Substitutions in a minibinder against ribosomal protein uL24

The target is uL24, a protein of the large ribosomal subunit, from a Chloroflexota bacterium. Its binding site spans strands and loops, where a tryptophan and several isoleucines lie among positively charged side chains.

Target sequence: MSNKMKLNDNVWVIAGKDIGKKGQIISIDLNKNKALVSGVNIIKRHQAPRSQSDPGGIIEKEAFIHCSNLKVICPSCDSPTRVGFRLLNDGKRARYCKIQKCNEVID

Starting binder, a helical design of 79 residues: SEESKEKIIDKIIEILEEIIDAIDDEEGEELEEMLERVKKERNKELLKALVSKIIKGDYDDAPELKVKLLDLVYELFNN

The predicted pose of the binder on its target:
């Protein structure tokens, strides 16, 4: 399975209620093609009491967002980009920015 | 403020016009129709949908315009 996004990538939200927001990927579900992005898609959830010092209540946390609503931000040109793969001189595969005037390795 | 948001919408429309004008196929015709509706109705949700469609598409001639679009849309919905 070739998922072009990785943990800790900076991404831009390109669709949905959070369009225009940026954040870092904190978790990826490869099977469902969804990710948790820091500061994006914040929902409120009731949390049961855990102890006398943690009585619970309503908390805010990230909910999954589909990866099709995200694009990787290239660290070289700072643009939302499609990611390609190429072989490096040592034979390992690396991600690169598909923007023609950038074309830099992302990894 | 409503005045600030109207100025943001105007800037977004200007950038959309420039991008769509460079697209000269059947997809460009569809995008032009959506743009004319955005300009007439000034509907924020329709504007958001048009921006998303352009960013998802493979219109890579002007990546700086896409950056401006996303920054302005963020400002519009979070200002």
């Amino acid at each position: 399975m070739s998922n072009k996004m990785k943990l800790n990538d900076n991404v831009w939200v390109i669709a949905g209620k959070d369009i225009g927001k940026k954040g870092q990927i904190i978790s990826i579900d490869l099977n469902k093609n969804k990710a948790l992005v820091s500061g994006v898609n914040i929902i409120k959830r009731h949390q049961a009491p855990r102890s006398q010092s943690d009585p619970g209540g309503i908390i805010e946390k990230e909910a999954f967002i589909h990866c099709s609503n995200l694009k990787v931000i290239c660290p070289s040109c700072d643009s939302p980009t499609r990611v390609g793969f190429r072989l490096l001189n040592d034979g390992k595969r690396a991600r690169y920015c598909k923007i023609q005037k950038c074309n830099e390795v992302i990894d | 403020s409503e005045e600030s948001k109207e100025k943001i919408i105007d800037k977004i429309i200007e950038i959309l016009e420039e991008i769509i004008d460079a697209i000269d196929d059947e997809e460009g015709e569809e995008l032009e129709e959506m743009l004319e509706r955005v300009k007439k109705e000034r509907n924020k949700e329709l504007l958001k949908a048009l921006v998303s469609k352009i960013i998802k598409g493979d219109y890579d001639d002007a990546p700086e315009l896409k950056v401006k679009l996303l920054d302005l849309v963020y400002e519009l919905f979070n200002n």

All structures and outcomes here are computed predictions, plausible but untested by experiment. Each trial modifies the best design so far, called the template, and is compared with it.

1. K48R and Y74N on the binder: predicted binding rises. Binder Arg48 rests against target Ile19, as the lysine did. The smaller Asn74 keeps the tyrosine's contact with target Gly20 but leaves target Lys21. Binder Asn78 now meets that lysine and hydrogen-bonds to the target's Ile19 backbone, which may explain the gain, though neither substitution is isolated. Both enter the template.

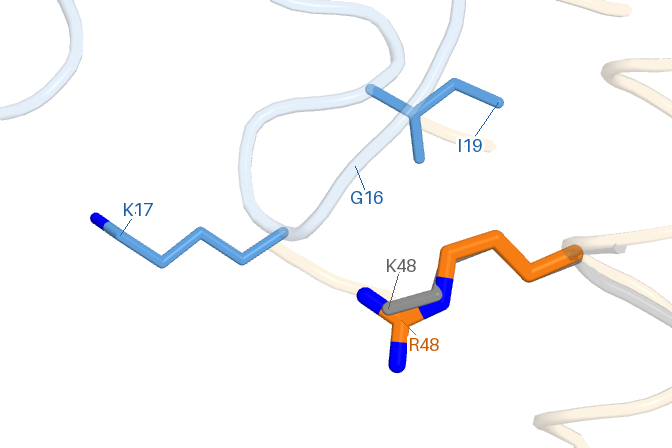
K48R beside target Gly16, Lys17 and Ile19, with the old side chain gray, the new one orange and target residues blue. The close-ups each come from a single predicted structure, whose polar contacts are dashed; a bond that most other predictions lack is treated as absent in the text.

2. K11E and K66E give a better predicted binder. Position 11 has no lasting target contact with either residue. Binder Lys66 sat near the like charge of target Lys71, whereas Glu66 forms a salt bridge with it, probably turning repulsion into attraction. Binder Ile55 and Asp58 also gain contacts with that lysine, and binder Lys56 hydrogen-bonds to target Asn69. Both substitutions are carried forward.

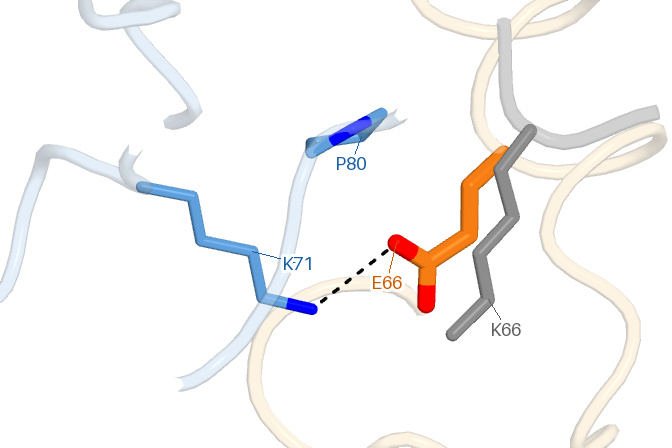
K66E with target Lys71 and Pro80.

3. With D58Y and V73L in place, the design is expected to bind less well. Binder Asp58, in a loop, formed salt bridges with target Lys71 and Arg82, while the neutral tyrosine only grazes the arginine. Binder Leu73 keeps the valine's contact with target Ile19. The lost charge is the likelier cause, even though binder Asp60 takes over both bridges. The template stands.

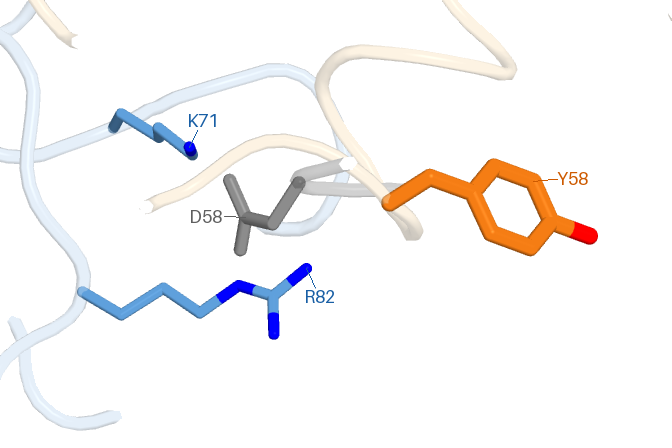
D58Y with target Lys71 and Arg82.

4. For the K56H, E66K, L70E and N78M variant, predicted binding deteriorates sharply, and no reliable bound arrangement emerges. Binder Leu70 lay against target Trp12, Ile14 and Pro80, a nonpolar patch probably ill-suited to glutamate. The other substitutions replace hydrogen-bonding side chains and restore a positive charge where the template faces target Lys71, so several causes are possible. None is kept.

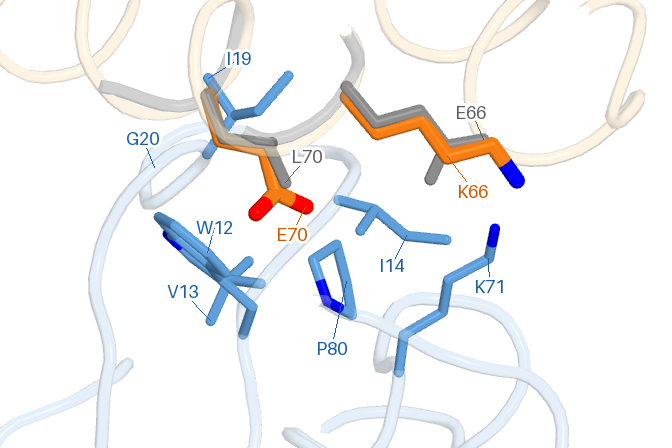
L70E and E66K, overlaid on the template's pose, with target Trp12, Ile14, Lys71 and Pro80.

5. If L70Y and V73L are introduced, the binder is predicted to be a much looser partner, with no dependable placement on the target. Tyrosine may fit poorly in the space that binder Leu70 fills beside target Trp12. Since Leu73 allowed a defined complex in trial 3, suspicion falls mainly on position 70. The template is unchanged.

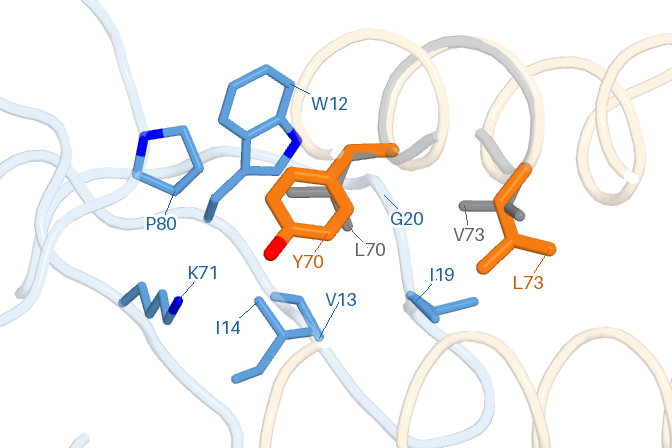
L70Y and V73L, overlaid on the template's pose, with target Trp12, Ile14, Ile19 and Pro80.

6. R48K and D58P on the binder: predicted binding falls. Binder Lys48 still meets target Ile19, but Pro58 loses the aspartate's salt bridges to target Lys71 and Arg82. New bonds from binder Gly57 and Asp60 to that arginine apparently do not compensate, although reverting position 48 may also contribute. Neither substitution is kept.

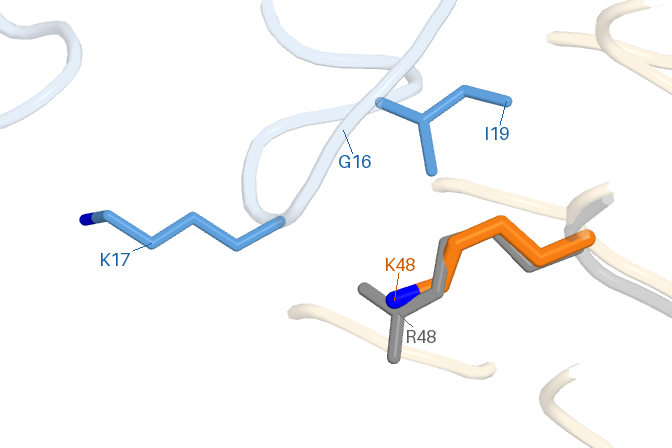
R48K with target Gly16, Lys17 and Ile19.

7. K56R, G57M, P63N and L70I give a far worse predicted binder, whose position on the target is uncertain. In the template, binder Lys56 bonds to target Asn69, Pro63 contacts target Ile99, and Gly57 has no stable partner. Isoleucine keeps position 70 nonpolar but branches closer to the backbone, so shape may matter there, though its effect cannot be separated. All four are dropped.

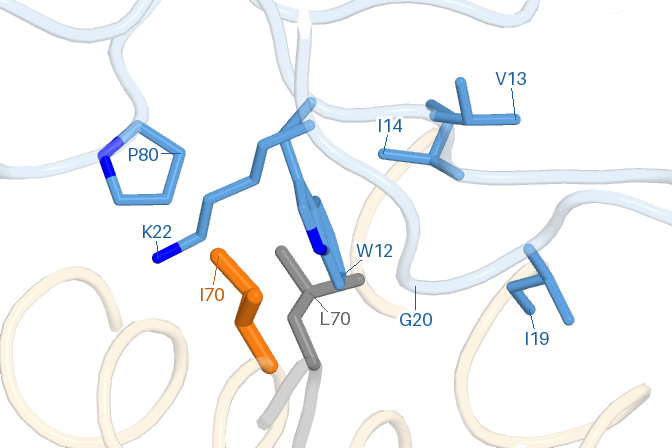
L70I with target Trp12, Ile14 and Pro80.

8. With S52N, I55V, L70F and N78A in place, the design is expected to bind much worse, and its new contacts cannot be assigned. Binder Ser52 and Asn78 had hydrogen-bonded to the target backbone at Ile14 and Ile19, respectively, while binder Ile55 and Leu70 both leaned on target Ile14. Disturbing polar anchors and nonpolar packing together plausibly explains the loss. The template stays.

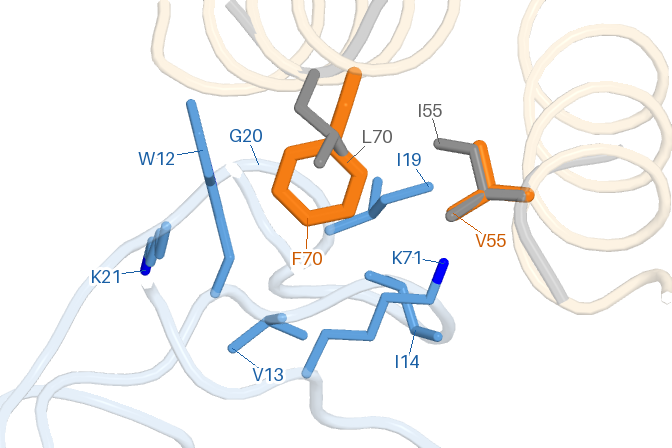
L70F and I55V, overlaid on the template's pose, with target Trp12, Ile14 and Lys71.

9. For the V67A and L70Y variant, computed binding deteriorates greatly, leaving no well-defined complex. Binder Val67 and Leu70 sit a turn apart on helix 4, both against target Trp12. Shrinking one while making the other larger and more polar probably spoils the fit around the indole ring. Neither is retained.

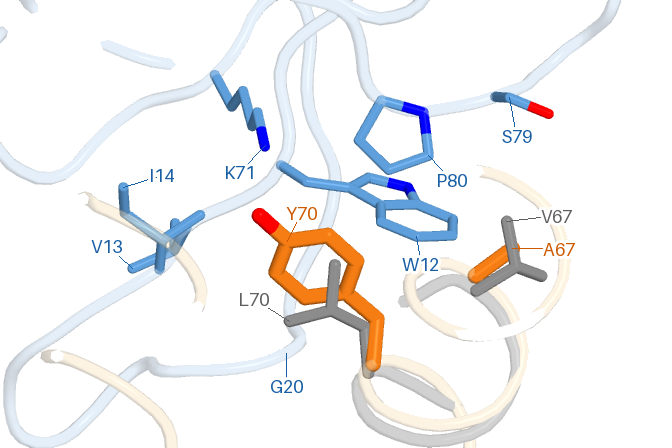
L70Y and V67A with target Trp12, Ile14, Ser79 and Pro80.

10. If R48L and D58K are introduced, the binder is modelled as a far looser partner. Binder Leu48 still contacts target Ile19. Lys58 remains against target Arg82, but the salt bridges to that residue and target Lys71 are gone. Charge repulsion could explain why this fares worse than the neutral replacements at position 58, though losing binder Arg48 may add to the cost. The template stands.

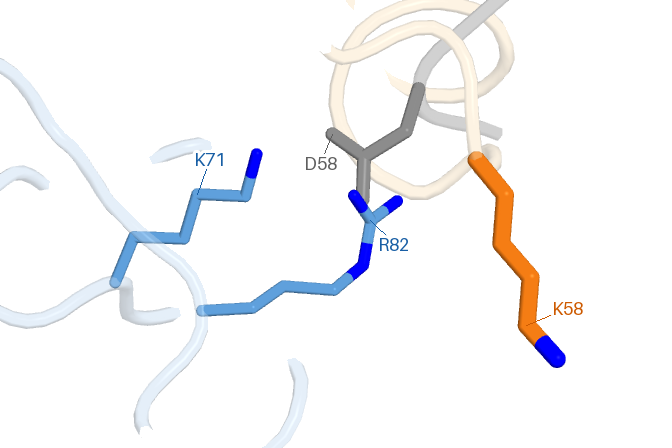
D58K with target Lys71 and Arg82.

11. I55M, G57K, L76F and F77Y on the binder: predicted binding rises. Binder Met55 keeps the contact with target Ile14 and the backbone hydrogen bond to target Lys71, while its flexible side chain reaches target Pro80. Tyr77 settles against target Ile19, which the phenylalanine only brushed. Lys57 skims target Arg82, and position 76 remains out of steady contact. The added packing may outweigh the loss of binder Lys56's contacts with target Ile14 and Arg82, and of binder Asp58's bridge to target Lys71. All four join the template.

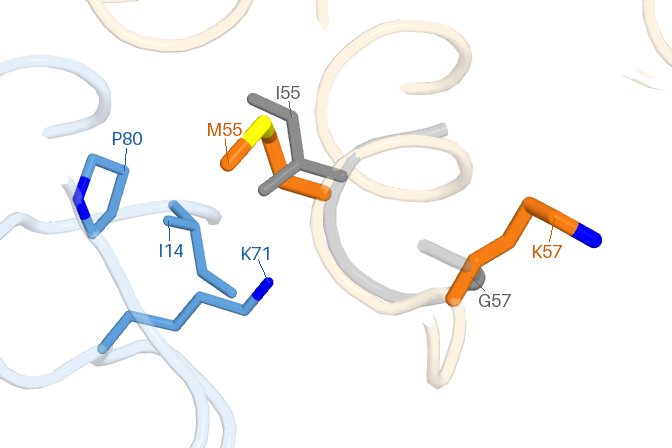
I55M and G57K with target Ile14, Lys71 and Pro80.

12. R48L, V51L, Y59H and D60L give a much worse predicted binder. Binder Arg48 now hydrogen-bonds to the target's Gly16 backbone; leucine loses this bond and scarcely reaches target Ile19. Contacts at binder positions 51, 59 and 60 change little. However, binder Tyr77 loses its packing and Asn78 its hydrogen bond with target Ile19, suggesting a wider loosening around that loop. None is kept.

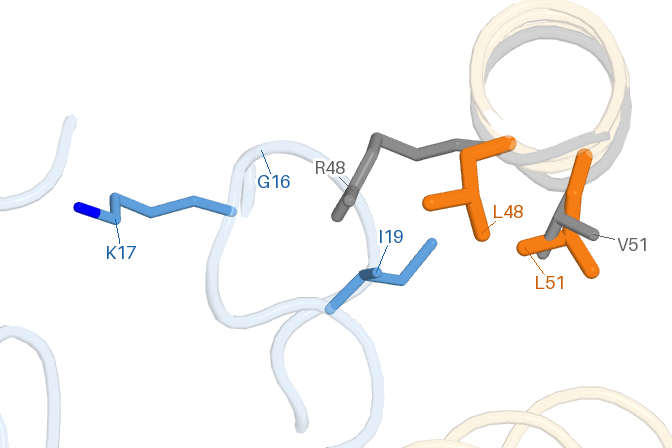
R48L and V51L with target Gly16, Lys17 and Ile19.

13. With S52Y and L70A in place, the design is expected to bind far worse and has no credible docked position. Tyrosine may crowd the spot where binder Ser52 approaches target Ile14 and Ala15, while alanine removes most of the side chain facing target Trp12 and Pro80. Either could be responsible, and both are dropped.

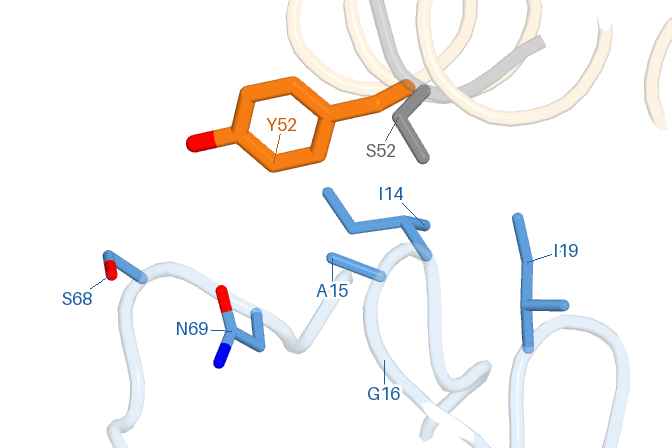
S52Y with target Ile14, Ala15, Gly16 and Asn69.

14. For the S52L, V73I, N74Y and Y77I variant, predicted binding deteriorates sharply, and the complex is unresolved despite retaining binder Leu70. Leucine lacks the hydroxyl that lets binder Ser52 bond to the target's Ile14 backbone. That is a plausible cause, but the other three substitutions also reshape the surface facing target Ile19 and Gly20. The template is unchanged.

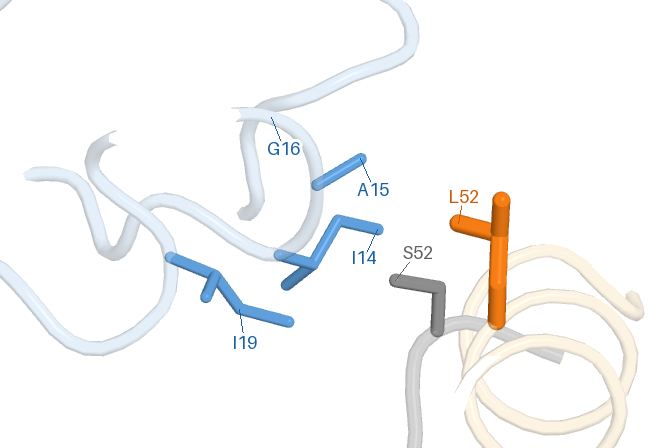
S52L with target Ile14, Ala15, Gly16 and Ile19.

15. If R48V and L70D are introduced, the binder is predicted to be a much looser partner, lacking a trustworthy binding mode. Valine cannot reproduce the arginine's hydrogen bond to target Gly16, and burying aspartate against target Trp12 and Pro80 would probably strip water from its charge without compensation. Neither is retained.

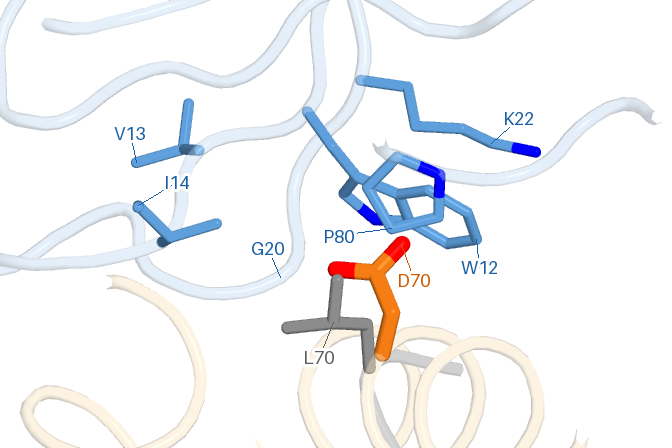
L70D, overlaid on the template's pose, with target Trp12, Ile14 and Pro80.

16. D60L and E64D on the binder: predicted binding is roughly flat. Position 60 has no persistent target contact before or after, and the shorter Asp64 preserves the salt bridge to target Lys101. Binder Asp61 gains a hydrogen bond to the target's Gln100 backbone while binder Met55 leaves target Pro80, changes that may offset each other. The template stays.

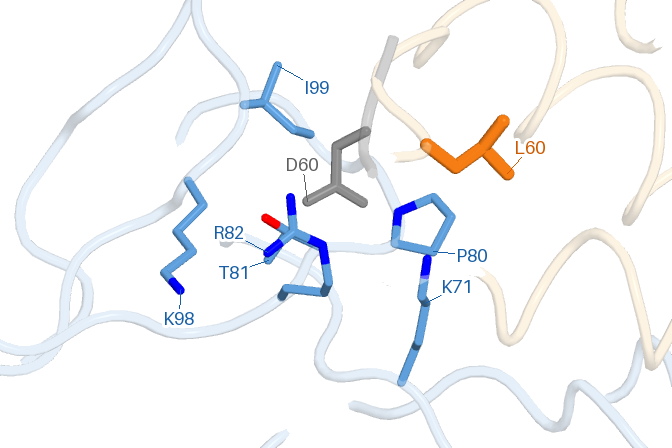
D60L with target Lys71, Arg82 and Ile99.

17. L70F and D71P give a far worse predicted binder. Binder Phe70 keeps target Trp12 and Pro80 and adds target Ile14, so its contacts alone do not explain the decline. Binder Pro71 retains little of the aspartate's packing against the tryptophan, and binder Val67 loses it too. Proline may distort helix 4, or the larger ring may displace its neighbors. Both are dropped.

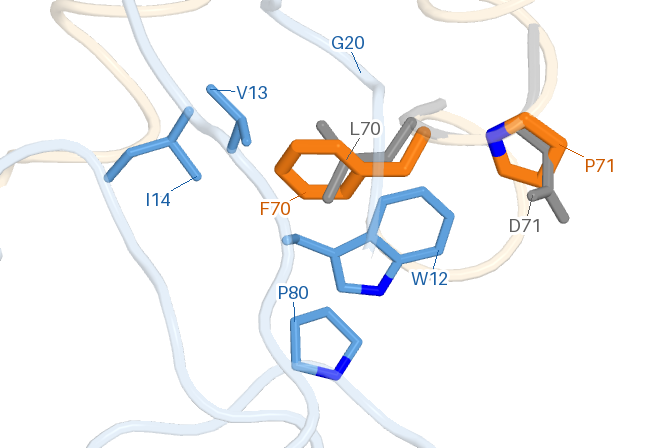
L70F and D71P with target Trp12, Ile14 and Pro80.

18. With E64Q and L70A in place, the design is expected to bind much worse. Neutral Gln64 loses the salt bridge to target Lys101. Ala70 still touches target Trp12 but no longer reaches target Pro80, and binder Met55 and Asp71 also lose packing in this patch. Both lost charge and poorer filling may contribute. Neither substitution is kept.

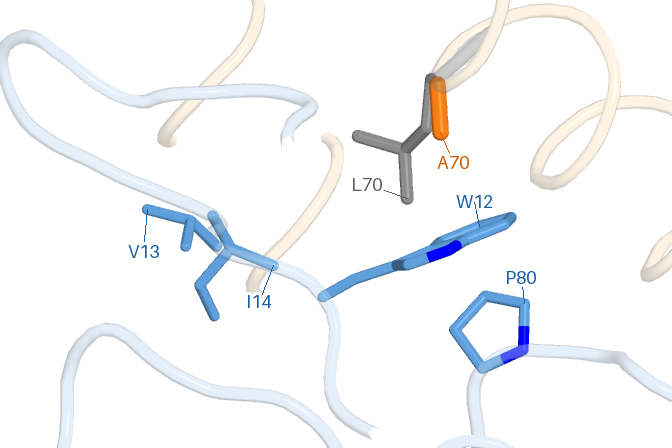
L70A with target Trp12, Val13, Ile14 and Pro80.

The best design comes from trial 11 and is predicted to bind far better than the start, with a confidently modelled interface. It carries K11E, K48R, I55M, G57K, K66E, Y74N, L76F and F77Y.

Final sequence: SEESKEKIIDEIIEILEEIIDAIDDEEGEELEEMLERVKKERNKELLRALVSKIMKKDYDDAPELEVKLLDLVNEFYNN

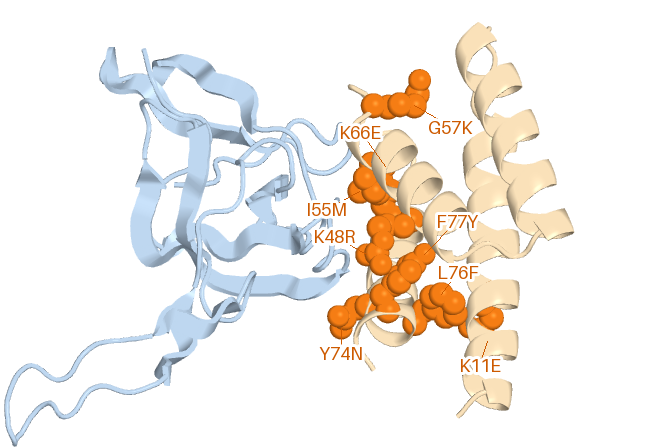
The final complex, with the target pale blue, the binder pale orange and side chains that differ from the start as orange spheres.

The predictions favor a closely fitted nonpolar center, built from binder helices 3 and 4. Binder Leu70, Val67 and Met55 together cover target Trp12, Ile14 and Pro80, while binder Val51, Val73 and Tyr77 surround target Ile19. Every variant replacing Leu70 fares far worse, although each also carries other substitutions. Around this center, the favored design hydrogen-bonds to the target backbone through a small Ser52, a long Arg48 and Asn78, and to target Asn69 through Lys56.

Near target Arg82, Lys101 and Lys71, the predictions favor acids at binder positions 58, 64 and 66, though only the salt bridge from position 64 is steady in the final complex. They disfavor variants with positive charge at binder position 58 or 66, a larger residue at 52, proline at 71, or a change of size, shape or charge at 70.